Interviewer: A lysine sits at the heart of this site on UbiX, a bacterial flavin prenyltransferase, and our 63-residue minibinder surrounds it with aromatic and acidic residues.

The target is: MATTVKRIVLGISGASGAILAVTMLKAMRARPDWSVHLVVSEGAERTVRHELDLGLDELAELADTAHPIGDIGASIASGTFRTEGMVVMPCSMKTLAGVTHGFSNNLLLRAADVTLKERRKLVLVTRETPLSGIHLQNMAAMAGFGAVILPPMLTYYNHPRNMQDQNNHIVGKVLSEFGLEMPEFRRWGSPGQQAPYEPPPRTTNEPKQPTTPENQSRGATHELQ

The starting binder is: SEEEEEEAFAEFMALLKDFFADDSDSEGDQRALNEFLRIIEENPDLTAAEKYSIFKELLEKYS

Designer: That lysine is the target's K94. Every structure and binding outcome here comes from computation rather than experiment.

Interviewer: The first round mutates the binder from F to Y at position 19 and A to G at position 21. Does that loosen its hold?

Designer: Yes, the predicted hold is far weaker, with no reliable placement. Binder F19 originally rests against target K94, while binder A21 grazes target E42 and G43. The added hydroxyl may fit poorly, or glycine may destabilize the first helix.

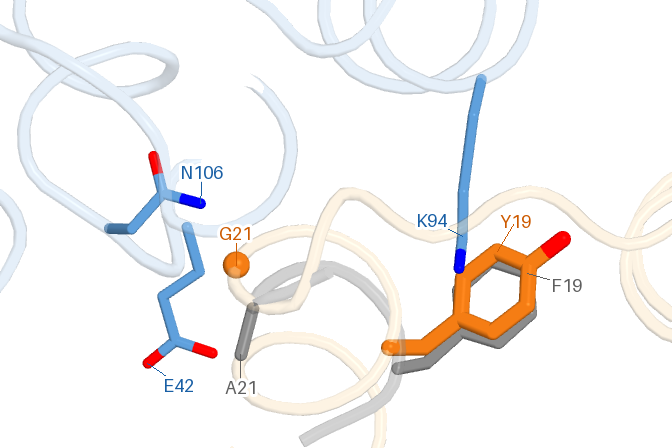
F to Y at position 19 and A to G at position 21, overlaid on the earlier pose, with old side chains gray, new ones orange, and target E42, K94 and N106 blue. Dashes in these pictures mark polar contacts in a single prediction; some don't hold up in repeat predictions, and the text doesn't count them.

Interviewer: What do you expect from M to F at position 13 and L to M at position 33?

Designer: Binding is predicted to diminish. Phenylalanine makes fuller contact with target N105, while either residue at 33 only brushes target A97 and F103. These contacts don't explain the decline.

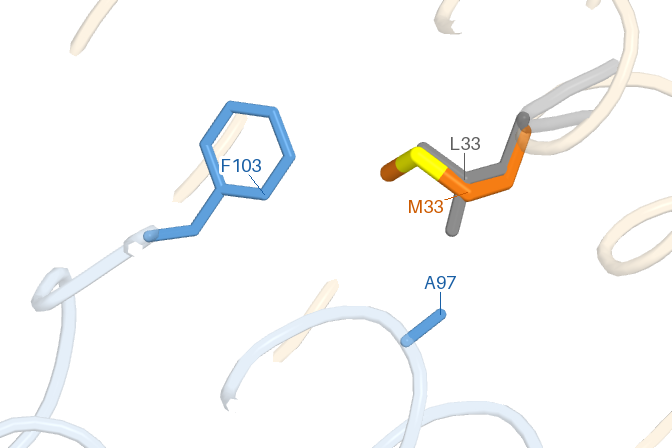
L to M at position 33, beside target A97 and F103.

Interviewer: True or false: S to D at position 26, Q to V at position 30 and L to K at position 37 strengthen binding.

Designer: True, predicted binding improves greatly, and this becomes the working design. Glutamine meets target H135, whereas valine also reaches M93, K94 and I134, plausibly suiting that largely nonpolar patch. Lysine trades leucine's contact with target F103 for a hydrogen bond to the target's H101 backbone. Position 26 has no lasting contact either way. No mutation can take sole credit.

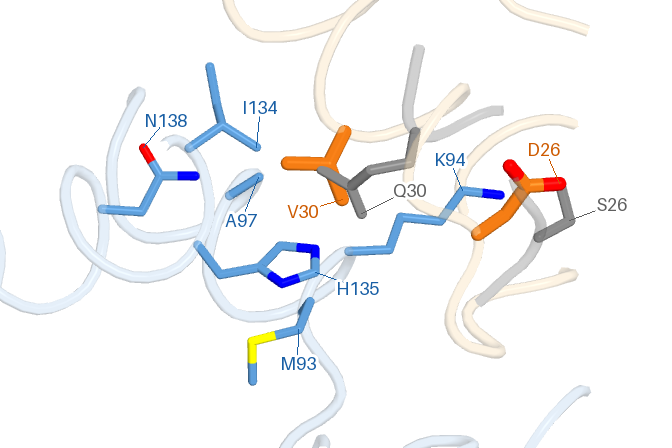
Q to V at position 30 and S to D at position 26, with target M93, K94, I134 and H135.

Interviewer: Do F to Y at position 20 and N to A at position 34 improve on that?

Designer: No, predicted binding is much worse, and the pose is uncertain. Binder F20 nestles among target G98, F103, N105 and L109, where a hydroxyl may be costly to bury. Alanine also cannot make asparagine's side-chain hydrogen bonds to target H101 and N138.

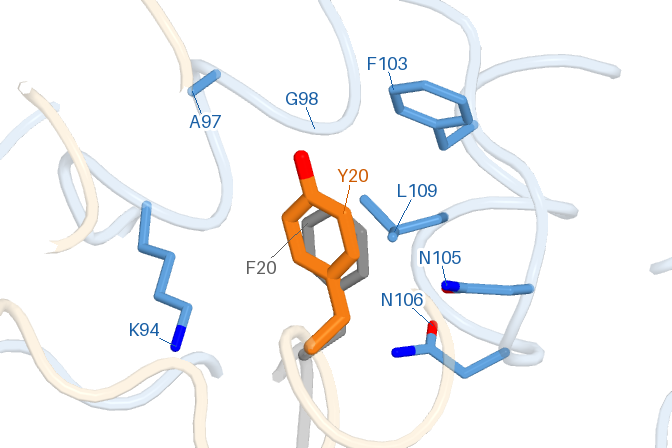
F to Y at position 20, among target G98, F103, N105 and L109.

Interviewer: Does the binder stick better with F to E at position 19, A to R at position 21 and D to E at position 29?

Designer: No, it is expected to stick far less well, and no dependable arrangement emerges. Target K94 loses its neighbouring ring at binder position 19, and lengthening binder D29 may disturb its salt bridge with that lysine.

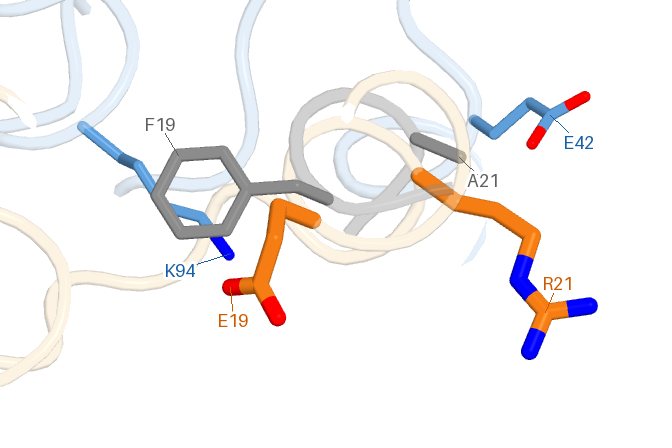
A to R at position 21 and F to E at position 19, near target E42 and K94.

Interviewer: Does binding rise after F to M at position 20 and A to L at position 21?

Designer: No, it is predicted to fall. Leucine adds packing against target E42 and I69, but methionine loses the ring's contacts with target G98 and F103. That loss may outweigh the gain.

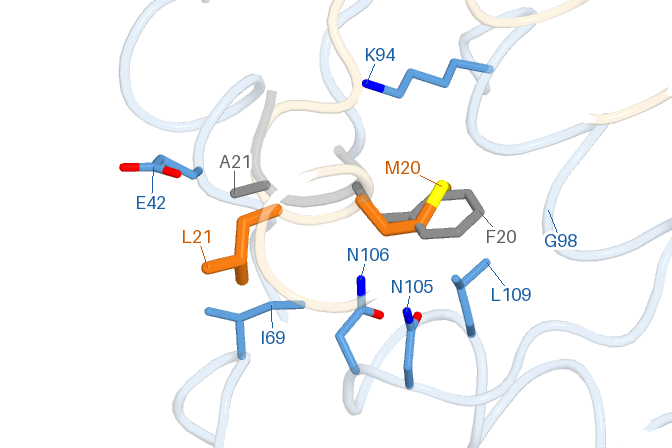
F to M at position 20 and A to L at position 21, with target E42, I69, G98 and L109.

Interviewer: Do A to H at position 21 and D to L at position 25 reduce the hold?

Designer: Yes, the modelled hold drops sharply, leaving the binder's placement unresolved. Leucine cannot replace the aspartate's hydrogen bond to the target's M93 backbone, and histidine may crowd the binder's backbone link to target G43.

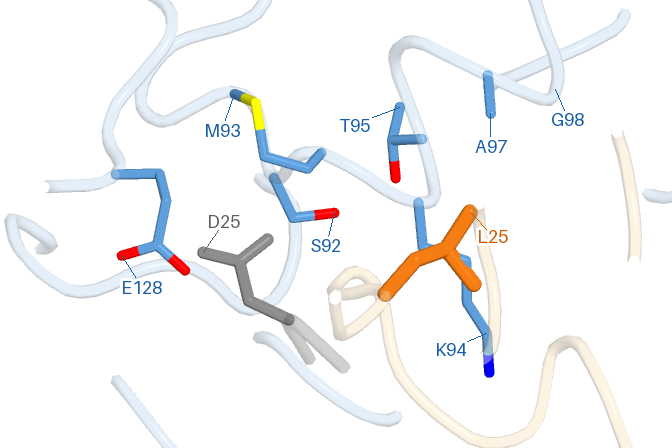
D to L at position 25, overlaid on the earlier pose near target S92, M93 and E128.

Interviewer: What is the likely outcome of A to R at position 21, S to L at position 24 and K to Y at position 37?

Designer: The predicted outcome is weaker binding. Arginine gains a salt bridge to target E42, and leucine leans on target G14, which serine only skims. Tyrosine stays against target H101 but drops the hydrogen bond to its backbone. That loss, or bulk in the binder's loop, may be responsible.

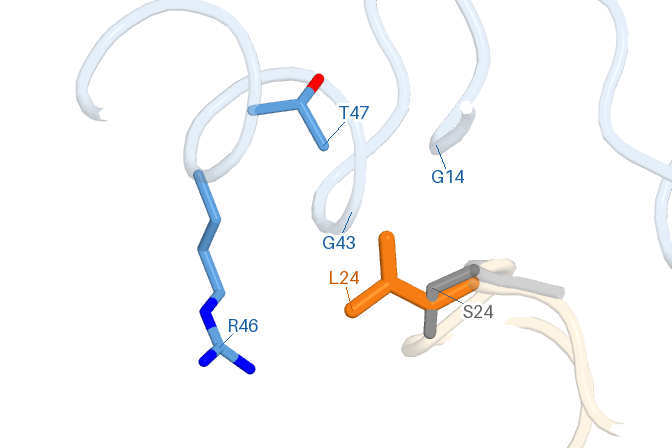
S to L at position 24, beside target G14, G43 and R46.

Interviewer: True or false: S to G at position 24 and D to N at position 25 strengthen binding.

Designer: True, computed binding improves, and both join the working design. Glycine's backbone forms hydrogen bonds with target S92 and K94, perhaps because it bends where serine cannot. Asparagine removes a negative charge beside target E128, keeps the bond to the target's M93 backbone and adds one to its R127 backbone. Binder D23 also gains a backbone link to target G14.

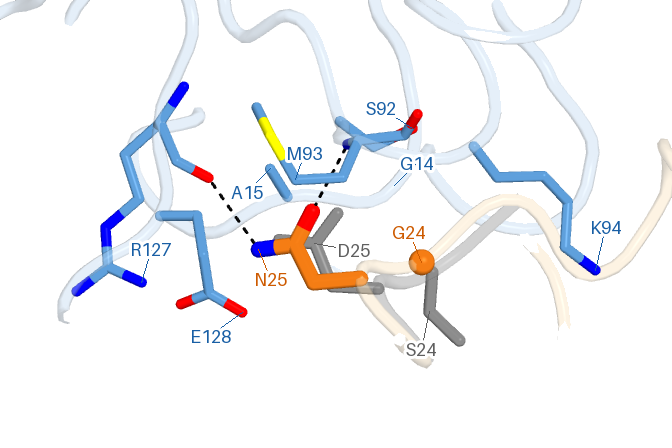
S to G at position 24 and D to N at position 25, with target S92, K94, R127 and E128.

Interviewer: Do G to S at position 24, V to E at position 30 and K to L at position 37 improve binding?

Designer: No, the prediction is far worse. Serine loses glycine's backbone bonds. Glutamate hydrogen-bonds to target H135 but gives up I134, and leucine regains target F103 at the expense of the H101 backbone bond. Each reverses or replaces an earlier adopted mutation, so the cost may be shared.

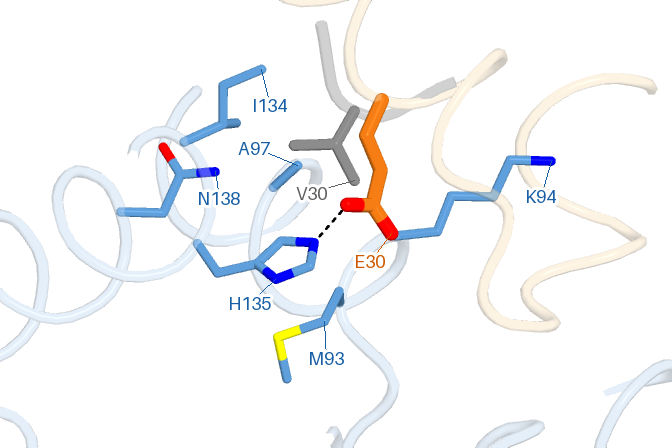
V to E at position 30, near target M93, I134 and H135.

Interviewer: In your view, do D to H at position 22 and D to A at position 23 make it stick better?

Designer: No, expected binding is much poorer. Histidine loses the salt bridge with target R46. Alanine gives up hydrogen bonds to target G14, S41, S92 and T95, a polar pocket whose backbone and hydroxyl groups seem well suited to aspartate.

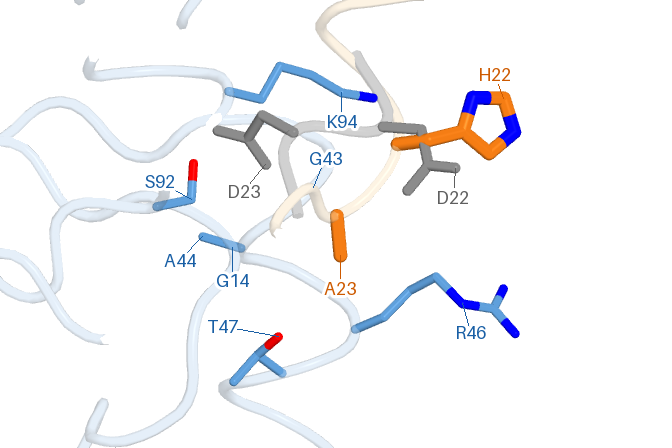
D to H at position 22 and D to A at position 23, with target G14, G43, R46 and S92.

Interviewer: Tell me whether binding rises after K to R at position 17 and N to Q at position 34.

Designer: No, it stays about flat in the prediction, so the working design stands. Neither residue at 17 engages the target steadily, and glutamine's similar amide preserves the hydrogen bonds to target H101 and N138.

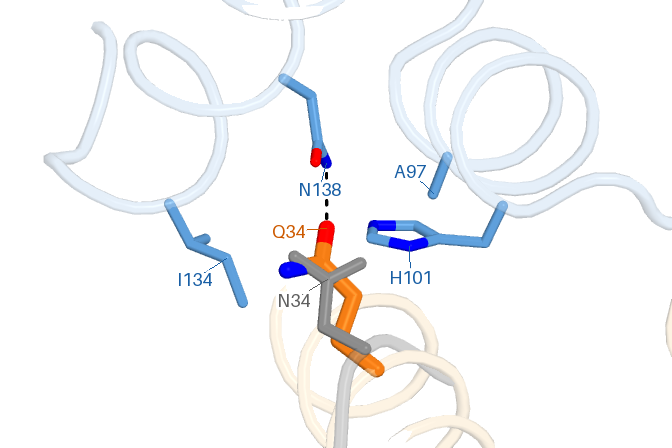
N to Q at position 34, beside target H101, I134 and N138.

Interviewer: Is the hold reduced by D to Y at position 23, E to L at position 27 and L to W at position 33?

Designer: Yes, the predicted hold is greatly reduced, without a trustworthy pose. Tyrosine is probably too large for aspartate's pocket, leucine cannot keep glutamate's hydrogen bond to target S132, and tryptophan may crowd target A97 and F103.

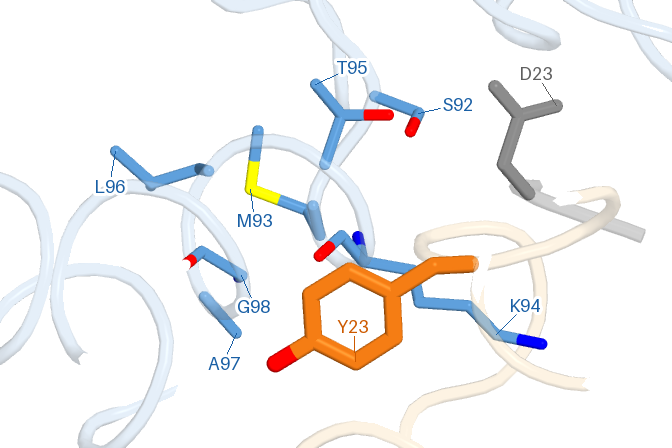
D to Y at position 23, overlaid on the earlier pose near target S92, K94 and T95.

Interviewer: What should follow from F to E at position 19, D to S at position 23 and E to T at position 27?

Designer: The expected result is much weaker binding, and the binder finds no convincing position. The ring at 19 that meets target K94 is gone, while serine and threonine may be too short to preserve the bonds to target S41, T95 and S132.

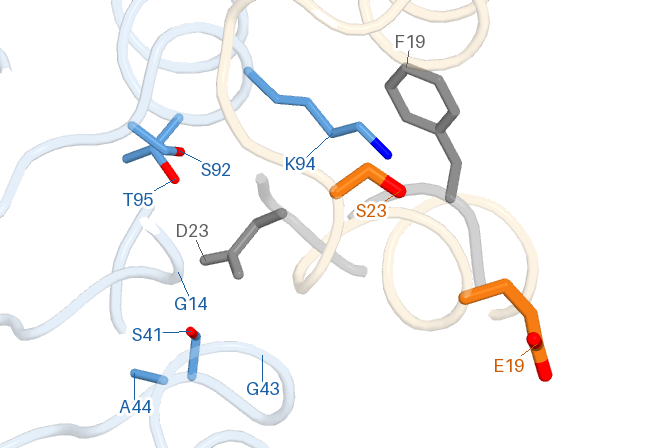
D to S at position 23 and F to E at position 19, overlaid on the earlier pose with target S41, K94 and T95.

Interviewer: True or false: E to A at position 7, G to N at position 24 and S to D at position 53 strengthen binding.

Designer: False; modelled binding weakens. Asparagine keeps the backbone bond to target K94 but loses that to S92, and binder D23 loses its backbone-to-backbone link with target G14. Positions 7 and 53 make no sustained target contact, so losing glycine is the likeliest cause.

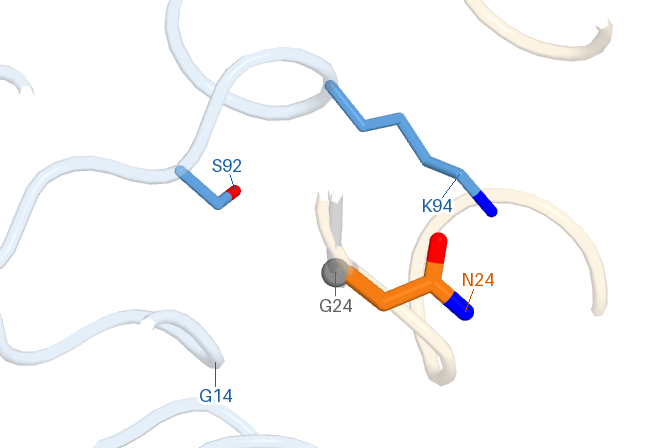
G to N at position 24, near target G14, S92 and K94.

Interviewer: Does binding improve with N to D at position 25, N to E at position 34 and K to L at position 37?

Designer: No, it is predicted to worsen. Aspartate gains a salt bridge with target R127, but loses the bonds to the target's backbone and puts negative charge back beside target E128. Leucine forfeits the target H101 backbone bond, while glutamate retains position 34's contacts.

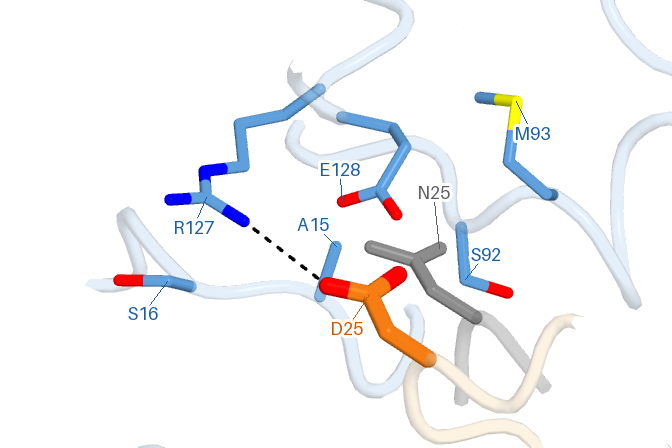
N to D at position 25, with target A15, M93, R127 and E128.

Interviewer: Which design comes out best overall?

Designer: The working design from round nine, predicted to bind far better than the start, with a confidently modelled interface. It carries S to G at position 24, D to N at position 25, S to D at position 26, Q to V at position 30 and L to K at position 37.

Its sequence is: SEEEEEEAFAEFMALLKDFFADDGNDEGDVRALNEFKRIIEENPDLTAAEKYSIFKELLEKYS

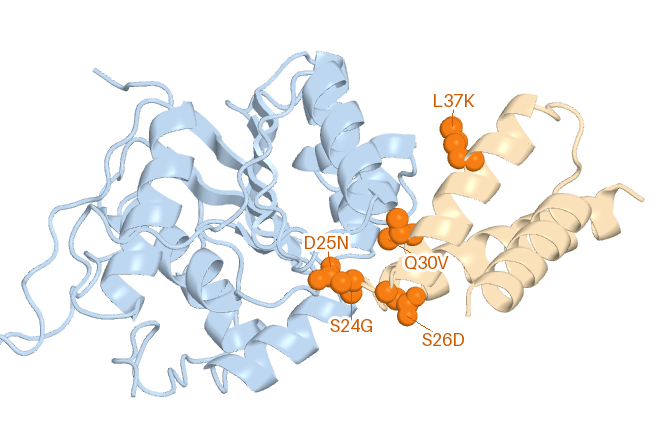
The final complex, with the target pale blue, the binder pale orange and side chains that differ from the start as orange spheres.

Interviewer: So what does this target want from a binder?

Designer: The predictions favor a closely fitted polar loop between two helices that supply nonpolar contacts, though grouped mutations make each position's role an inference. In the first helix, they favor phenylalanines at 19 and 20, against target K94 and the patch around target F103 and L109, with a small alanine at 21.

In the loop, they favor aspartate at 22 for target R46, aspartate at 23 for the pocket at target S41 and T95, glycine at 24 for backbone bonding, and a neutral amide at 25 beside target E128.

In the second helix, they favor keeping the acids at 27 and 29 for target S132 and K94, a compact nonpolar residue at 30, either amide at 34, and lysine at 37 reaching the target's H101 backbone. They disfavor designs that replace those phenylalanines, strip or crowd the loop's hydrogen bonds, or put negative charge at 25 or 30.